Side-chain replacements in a minibinder against NifW

The target was the nitrogenase-stabilizing/protective protein NifW, or possibly one domain of it. Its site was a mostly helical surface, with aliphatic and aromatic side chains interspersed among polar and basic ones.

Target sequence: MSFTNIQSKLAEFTAIEQVFEYFEVEFDSKFVEEYRLPLLKRFNGYLIMQKPEDWFAARRVLRNAYCKVQRGRLDPHTRSACRGCTSCIRR

The starting design, a helical minibinder of 68 residues: SEEEKEVEMLIKFLRKHPKVFGEERVDKVLEKIEKEGLSAEEKFDALLDVVGIPPSFAELMAALAEDQ

The two are predicted to dock like this:
């Protein structure tokens, strides 16, 4: 499934929880509620920068955004394990 | 560098779709980035603050489709 088809599906969503469910990415509901805006900022930015080409690539974008926000909340210097970042500290 | 490439991609997207994010907000962040000698990381954070203000997903997806 190309990203163009996924764009049509994402356009239907009004809450980021629907995005997590669509891509089958596990999330903590309380964390998403508390950090909704940072998650949207990061996900939107990653979509613009990475322009994923299919469902799997877009799922990876979402997971990377979620991981980054989790790590940024805790300690920016401890997030070396973030997959998909060029720098595990920042990206 | 990859950080500079990411910043440039966000800048280009904002310049192409200013109404999606708010023309005044786009103008202000681009002016800040140009004038203030920010690091690539600081530029990236400032740009994310703008791209995260809600266009609906519909508006964002439409803008992304135009870029393809």
């Amino acid at each position: 499934m190309s990203f163009t088809n996924i764009q049509s599906k994402l356009a239907e969503f009004t809450a980021i929880e629907q995005v997590f469910e669509y891509f089958e990415v596990e999330f903590d509901s309380k964390f998403v509620e508390e950090y909704r805006l940072p998650l949207l900022k990061r996900f939107n930015g990653y979509l613009i920068m990475q322009k994923p080409e299919d469902w799997f690539a877009a799922r990876r974008v979402l997971r990377n955004a979620y991981c980054k926000v989790q790590r940024g909340r805790l300690d920016p210097h401890t997030r070396s394990a973030c997959r998909g970042c060029t720098s595990c500290i920042r990206r | 560098s990859e950080e500079e490439k990411e910043v440039e991609m966000l800048i280009k997207f904002l310049r192409k779709h200013p109404k999606v994010f708010g023309e005044e907000r786009v103008d202000k962040v681009l002016e800040k980035i140009e004038k203030e000698g920010l690091s690539a990381e600081e530029k990236f954070d400032a740009l994310l603050d703008v791209v995260g203000i809600p266009p609906s997903f519909a508006e964002l997806m439409a803008a992304l489709a135009e870029d393809q």

All structures, and the effect of every replacement, were inferred by computation rather than measured.

In the starting model, the binder's fourth helix laid Phe57, Leu60, Met61 and Leu64 along a largely hydrophobic face of the target. Its first and third helices covered target Ile48 and Met49, and binder Asp49 formed a salt bridge with target Lys41. Each variant was built on the current lead, initially this design.

The first variant combined p.Phe44Trp in the third helix with p.Phe57Leu in the fourth, and one would expect it to bind more weakly than the start. Trp44 kept target Met49 and added Arg42 and Tyr46. Phe57 had rested against target Phe13, Val19, Leu40 and Phe43, whereas leucine only grazed Leu10, Val19 and Asn44. An underfilled pocket was a plausible cause, though the replacements were not separated.

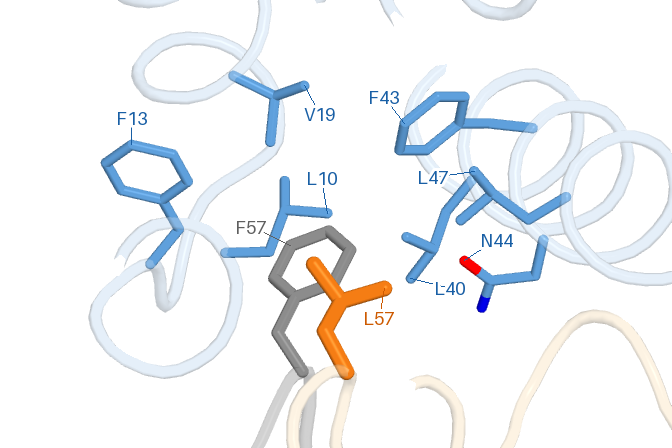
The p.Phe57Leu replacement, with the old side chain gray, the new one orange, and target residues including Phe13, Val19, Leu40 and Phe43 blue. These views use one predicted model apiece and draw its polar contacts as dashes; some don't hold up in repeat predictions, and the text doesn't count them.

According to the prediction, p.Phe13Met in the first helix made the binder worse at holding the target. Methionine still touched target Ile48, as the ring had, but binder Leu10 lost target Ile48 and Met49. The stiffer ring may have supported that neighbouring packing, and a new backbone hydrogen bond from binder Met61 to target Gln7 apparently did not compensate.

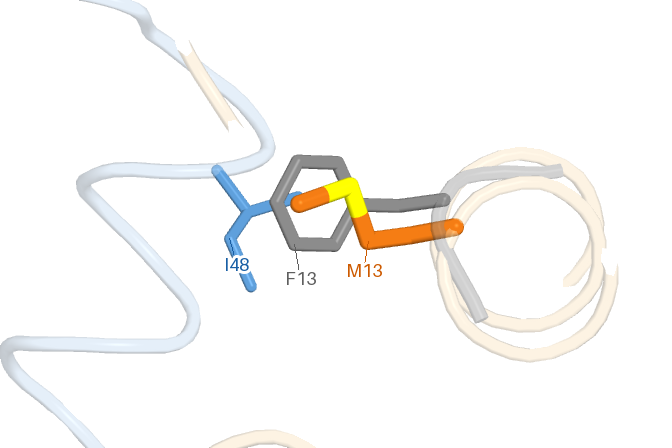
The p.Phe13Met replacement beside target Ile48.

In our computational screen, p.Phe57Trp with p.Leu64Ile, both in the fourth helix, was predicted to strengthen binding greatly. Tryptophan kept the phenylalanine's partners, reached target Leu10, Thr14, Ala15 and Ile16, and hydrogen-bonded to Asn44. An indole offers a broad nonpolar face and an NH donor, which seemed to suit this greasy pocket with its polar edge. Ile64 retained the leucine's contacts with target Leu47 and Ile48 and added Phe3 and Lys51, while binder Met61 and Ala65 also settled against Phe3. Neither replacement could take sole credit, and both were carried forward in the current lead.

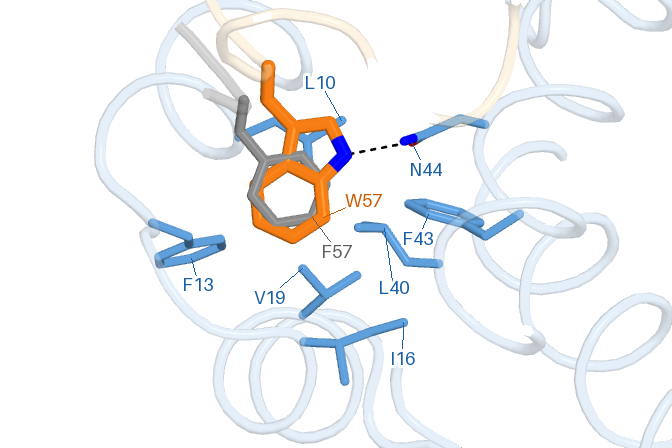
The p.Phe57Trp replacement among target Leu10, Phe13, Ile16, Val19, Leu40, Phe43 and Asn44.

With p.Ile64Ala, the design was modelled as a far poorer binder than the current lead. Isoleucine had spanned target Phe3, Leu47, Ile48 and Lys51, but alanine reached only Phe3. Binder Leu10 and Val51 also came away from target Ile48, suggesting that bulk here helped seat the surrounding interface.

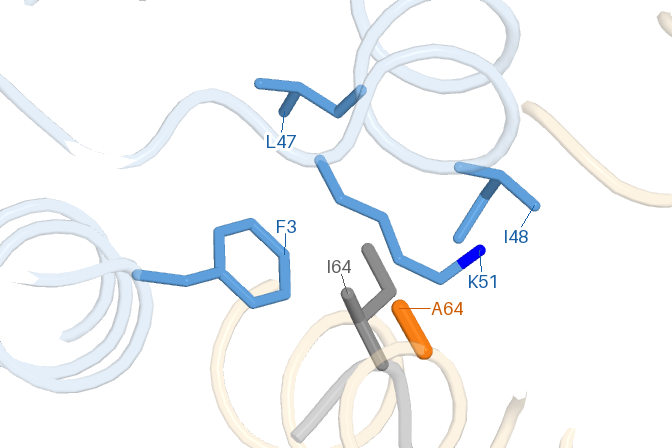
The p.Ile64Ala replacement with target Phe3, Leu47, Ile48 and Lys51.

The pairing of p.Phe44Ile and p.Trp57Phe was a large predicted regression from the current lead. Ile44 gave up target Met49 and merely brushed Arg42. Phe57 returned to its original, smaller footprint, without the hydrogen bond to target Asn44. This fitted a preference for tryptophan in the pocket, although either replacement could have been responsible.

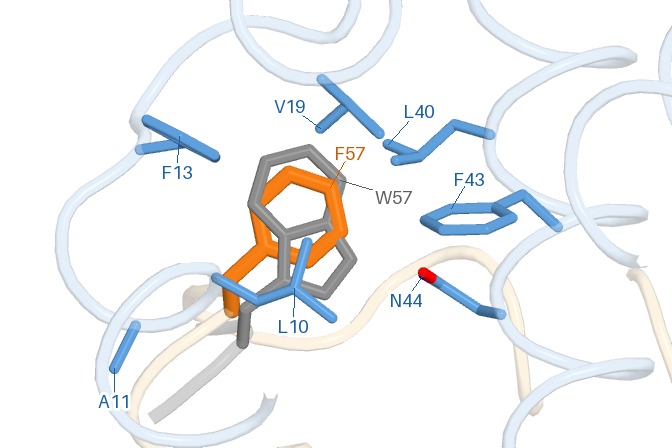
The p.Trp57Phe replacement amid target Phe13, Val19, Leu40, Phe43 and Asn44.

The prediction marked p.Met61Trp, in the fourth helix, as probably a worse binder. Methionine had lain against target Phe3, Gln7 and Leu10; tryptophan touched Leu10 and Ala11 and hydrogen-bonded to Asn44. Meanwhile binder Trp57 lost target Leu10, Phe13 and Val19. A second indole one turn away probably crowded the first.

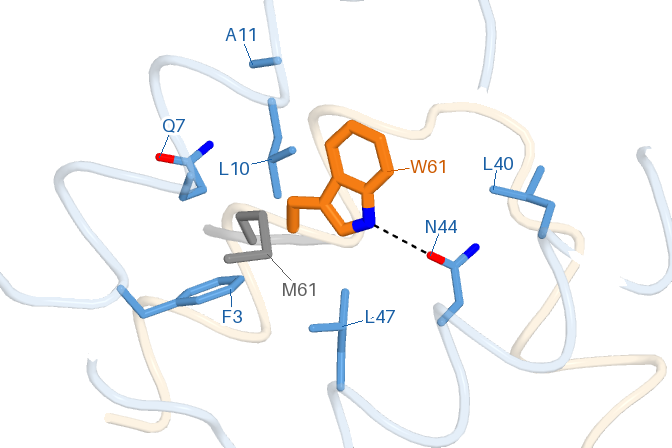
The p.Met61Trp replacement near target Phe3, Gln7, Leu10, Ala11 and Asn44.

One would expect the p.Ala65Glu variant to bind more weakly than the current lead. Near the end of the fourth helix, glutamate kept the alanine's contact with target Phe3 and gained a hydrogen bond to Gln7. Partly stripping water from a carboxylate beside an aromatic ring may have cost more than that bond returned.

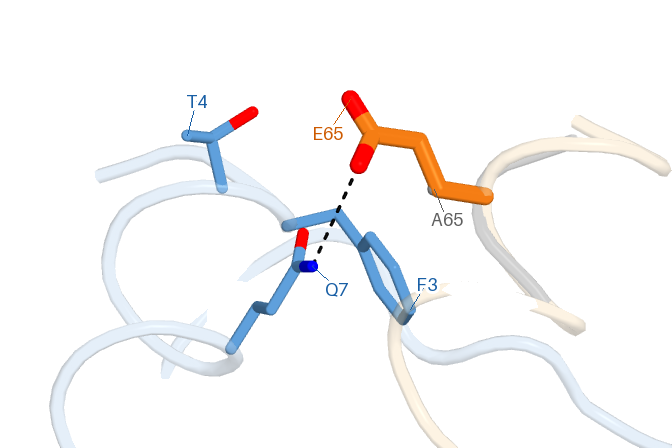
The p.Ala65Glu replacement with target Phe3, Thr4 and Gln7.

Together, p.Glu6Phe in the first helix and p.Glu41Tyr in the third made the binder much worse at holding the target, according to the prediction. Glu6 had touched target Met49 and, in the current lead, formed a salt bridge with Arg90; phenylalanine kept only Met49. Neither residue at position 41 made a lasting contact. The lost charge pair may have mattered, as may the lost hydrogen bond from the backbone of binder Gly52 to target Asn44, but neither replacement was tried alone.

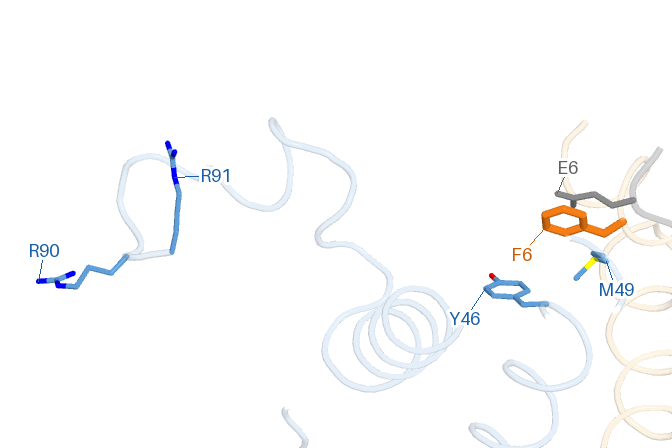
The p.Glu6Phe replacement near target Tyr46, Met49, Arg90 and Arg91.

The combination of p.Glu3Lys in the first helix and p.Phe21Ile in a loop was predicted to weaken binding. Glu3 had leaned on target Arg91 and Phe21 had skimmed target Ile48, while neither new side chain found a consistent partner. Lysine would be poorly matched to an arginine, though the missing ring could also have contributed.

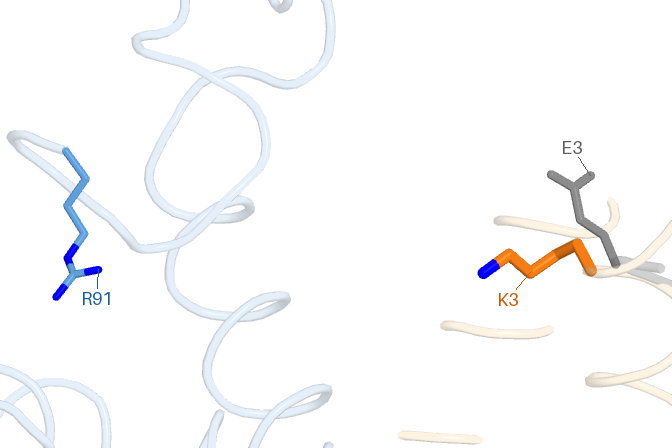
The p.Glu3Lys replacement with target Arg91.

With p.Leu60Ser in the fourth helix, the model indicated a far poorer binder. Leucine had covered target Asn44 and Ile48, whereas serine offered only a hydrogen bond to Asn44. Nearby hydrogen bonds rearranged, and binder Trp57 lost its packing against target Leu10 and Phe13. The new polar contacts seemed a poor substitute for nonpolar bulk.

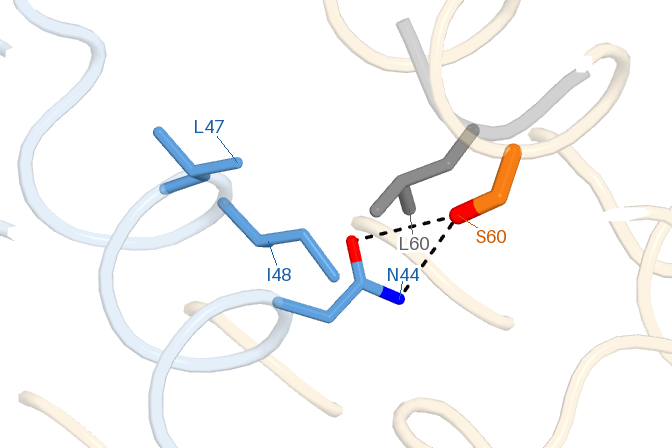
The p.Leu60Ser replacement beside target Asn44, Leu47 and Ile48.

The p.Phe44Lys variant was computed to be a large step back from the current lead. The ring's contact with target Met49 disappeared, and a positive charge now sat near target Arg42. Lost packing and repulsion probably both counted, despite a new salt bridge between binder Asp45 and that arginine.

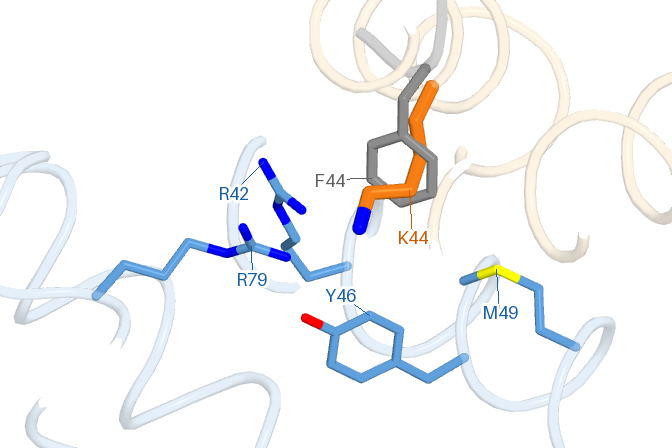
The p.Phe44Lys replacement with target Arg42, Tyr46, Met49 and Arg79.

For p.Leu48Phe in the third helix with p.Ala65Leu in the fourth, the prediction was a much worse binder. Leu48 had lain along target Lys41 and Arg42; phenylalanine kept Arg42 but traded Lys41 for Gly45, Tyr46 and Met49. Leu65 added target Gln7 to the alanine's Phe3. The contacts did not readily explain so large a drop, or show which replacement caused it.

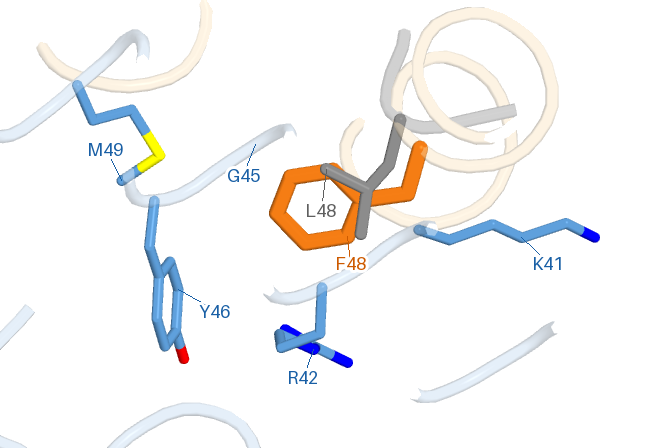
The p.Leu48Phe replacement among target Lys41, Arg42, Gly45, Tyr46 and Met49.

One would expect p.Gly52Ala, at the end of the third helix, to loosen binding relative to the current lead. Alanine touched target Lys41 but lost the glycine's backbone hydrogen bond to Asn44, which bonded to binder Val51 instead. Binder Ile53 also left Lys41. Even a methyl group appeared enough to shift this closely fitted corner.

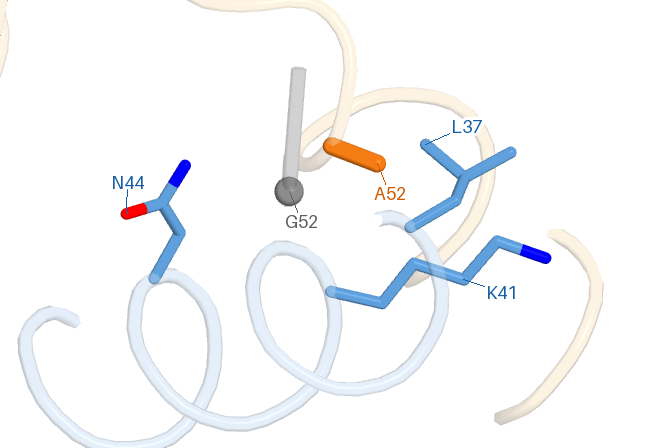
The p.Gly52Ala replacement near target Leu37, Lys41 and Asn44.

According to the prediction, p.Glu41Arg left the binder about as good at holding the target, and it was not kept. Glutamate had no regular partner, and arginine came near target Arg91, which lost its contact with binder Glu3. Solvent may have screened the like charges at this peripheral position.

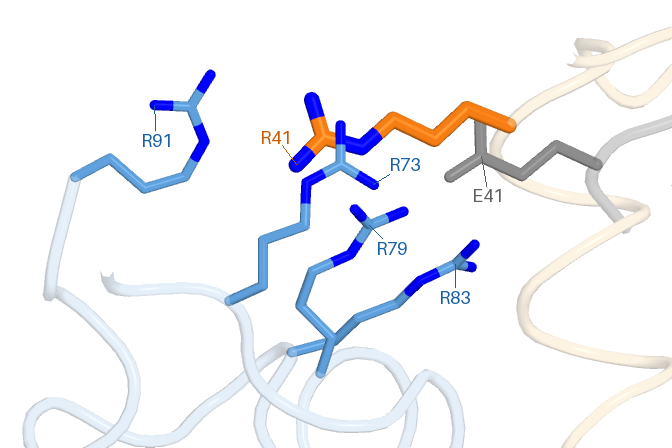
The p.Glu41Arg replacement with target Arg73, Arg79, Arg83 and Arg91.

In the screen, p.Ala58Phe in the fourth helix was predicted to weaken binding. The ring found only target Ala11, which alanine had already touched, and neighbouring binder Trp57 lost target Thr14. The extra bulk may have disturbed the tryptophan without gaining a partner.

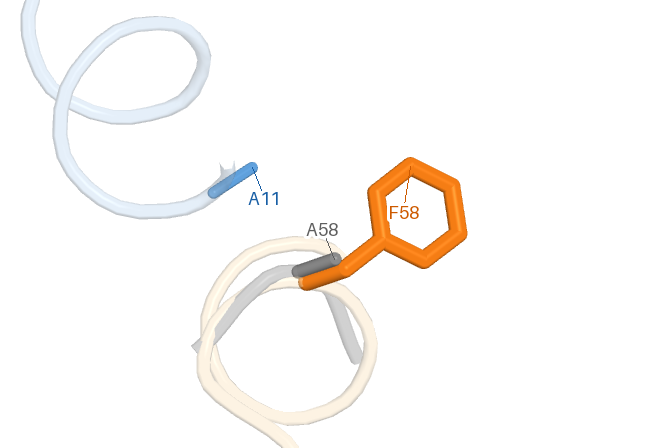
The p.Ala58Phe replacement beside target Ala11.

With p.Ile53Gln, in the loop before the fourth helix, the design was modelled as a better binder and became the current lead. Isoleucine had touched target Lys41; glutamine kept that contact and reached Leu37, although binder Glu3 lost target Arg91. The longer side chain could plausibly lie along this surface while leaving its amide in water.

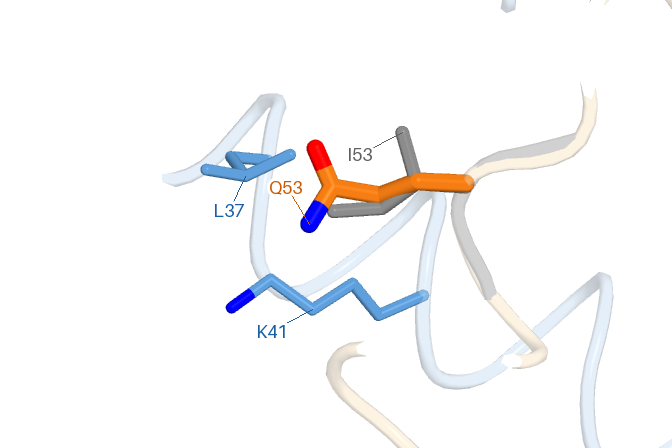
The p.Ile53Gln replacement with target Leu37 and Lys41.

The best design overall carried p.Ile53Gln, p.Phe57Trp and p.Leu64Ile. It was predicted to bind far better than the start, with a confidently modelled interface.

Final sequence: SEEEKEVEMLIKFLRKHPKVFGEERVDKVLEKIEKEGLSAEEKFDALLDVVGQPPSWAELMAAIAEDQ

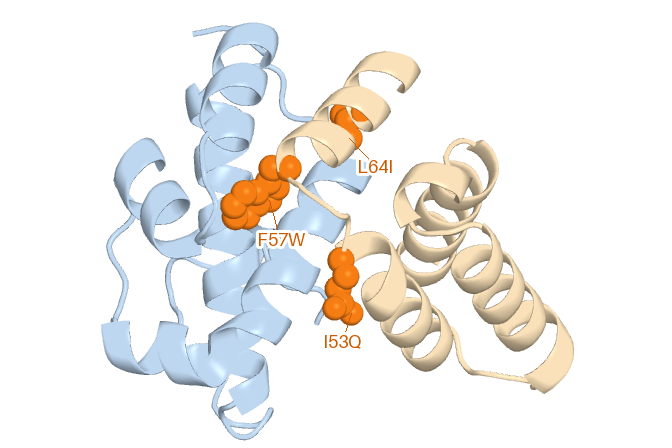
The final complex, with the target pale blue, the binder pale orange, and the side chains that differ from the start as orange spheres.

The predictions favored an interface carried by the binder's fourth helix: tryptophan at 57 in the pocket beside target Asn44, leucine at 60 and isoleucine at 64 over target Ile48, and flexible methionine at 61. Alanine was preferred at 58 and 65. Around this core, they favored binder Phe13 and Phe44 against target Ile48 and Met49, glycine at 52 with its backbone bonded to target Asn44, and glutamine at 53. The case for keeping binder Glu3, Glu6 and Leu48 rested only on paired replacements. The predictions disfavored shrinking the hydrophobic anchors, placing large rings next to Trp57, and introducing lysine at 44 or glutamate at 65. An added hydrogen bond was no reason to expect tighter binding when it came at the expense of packing.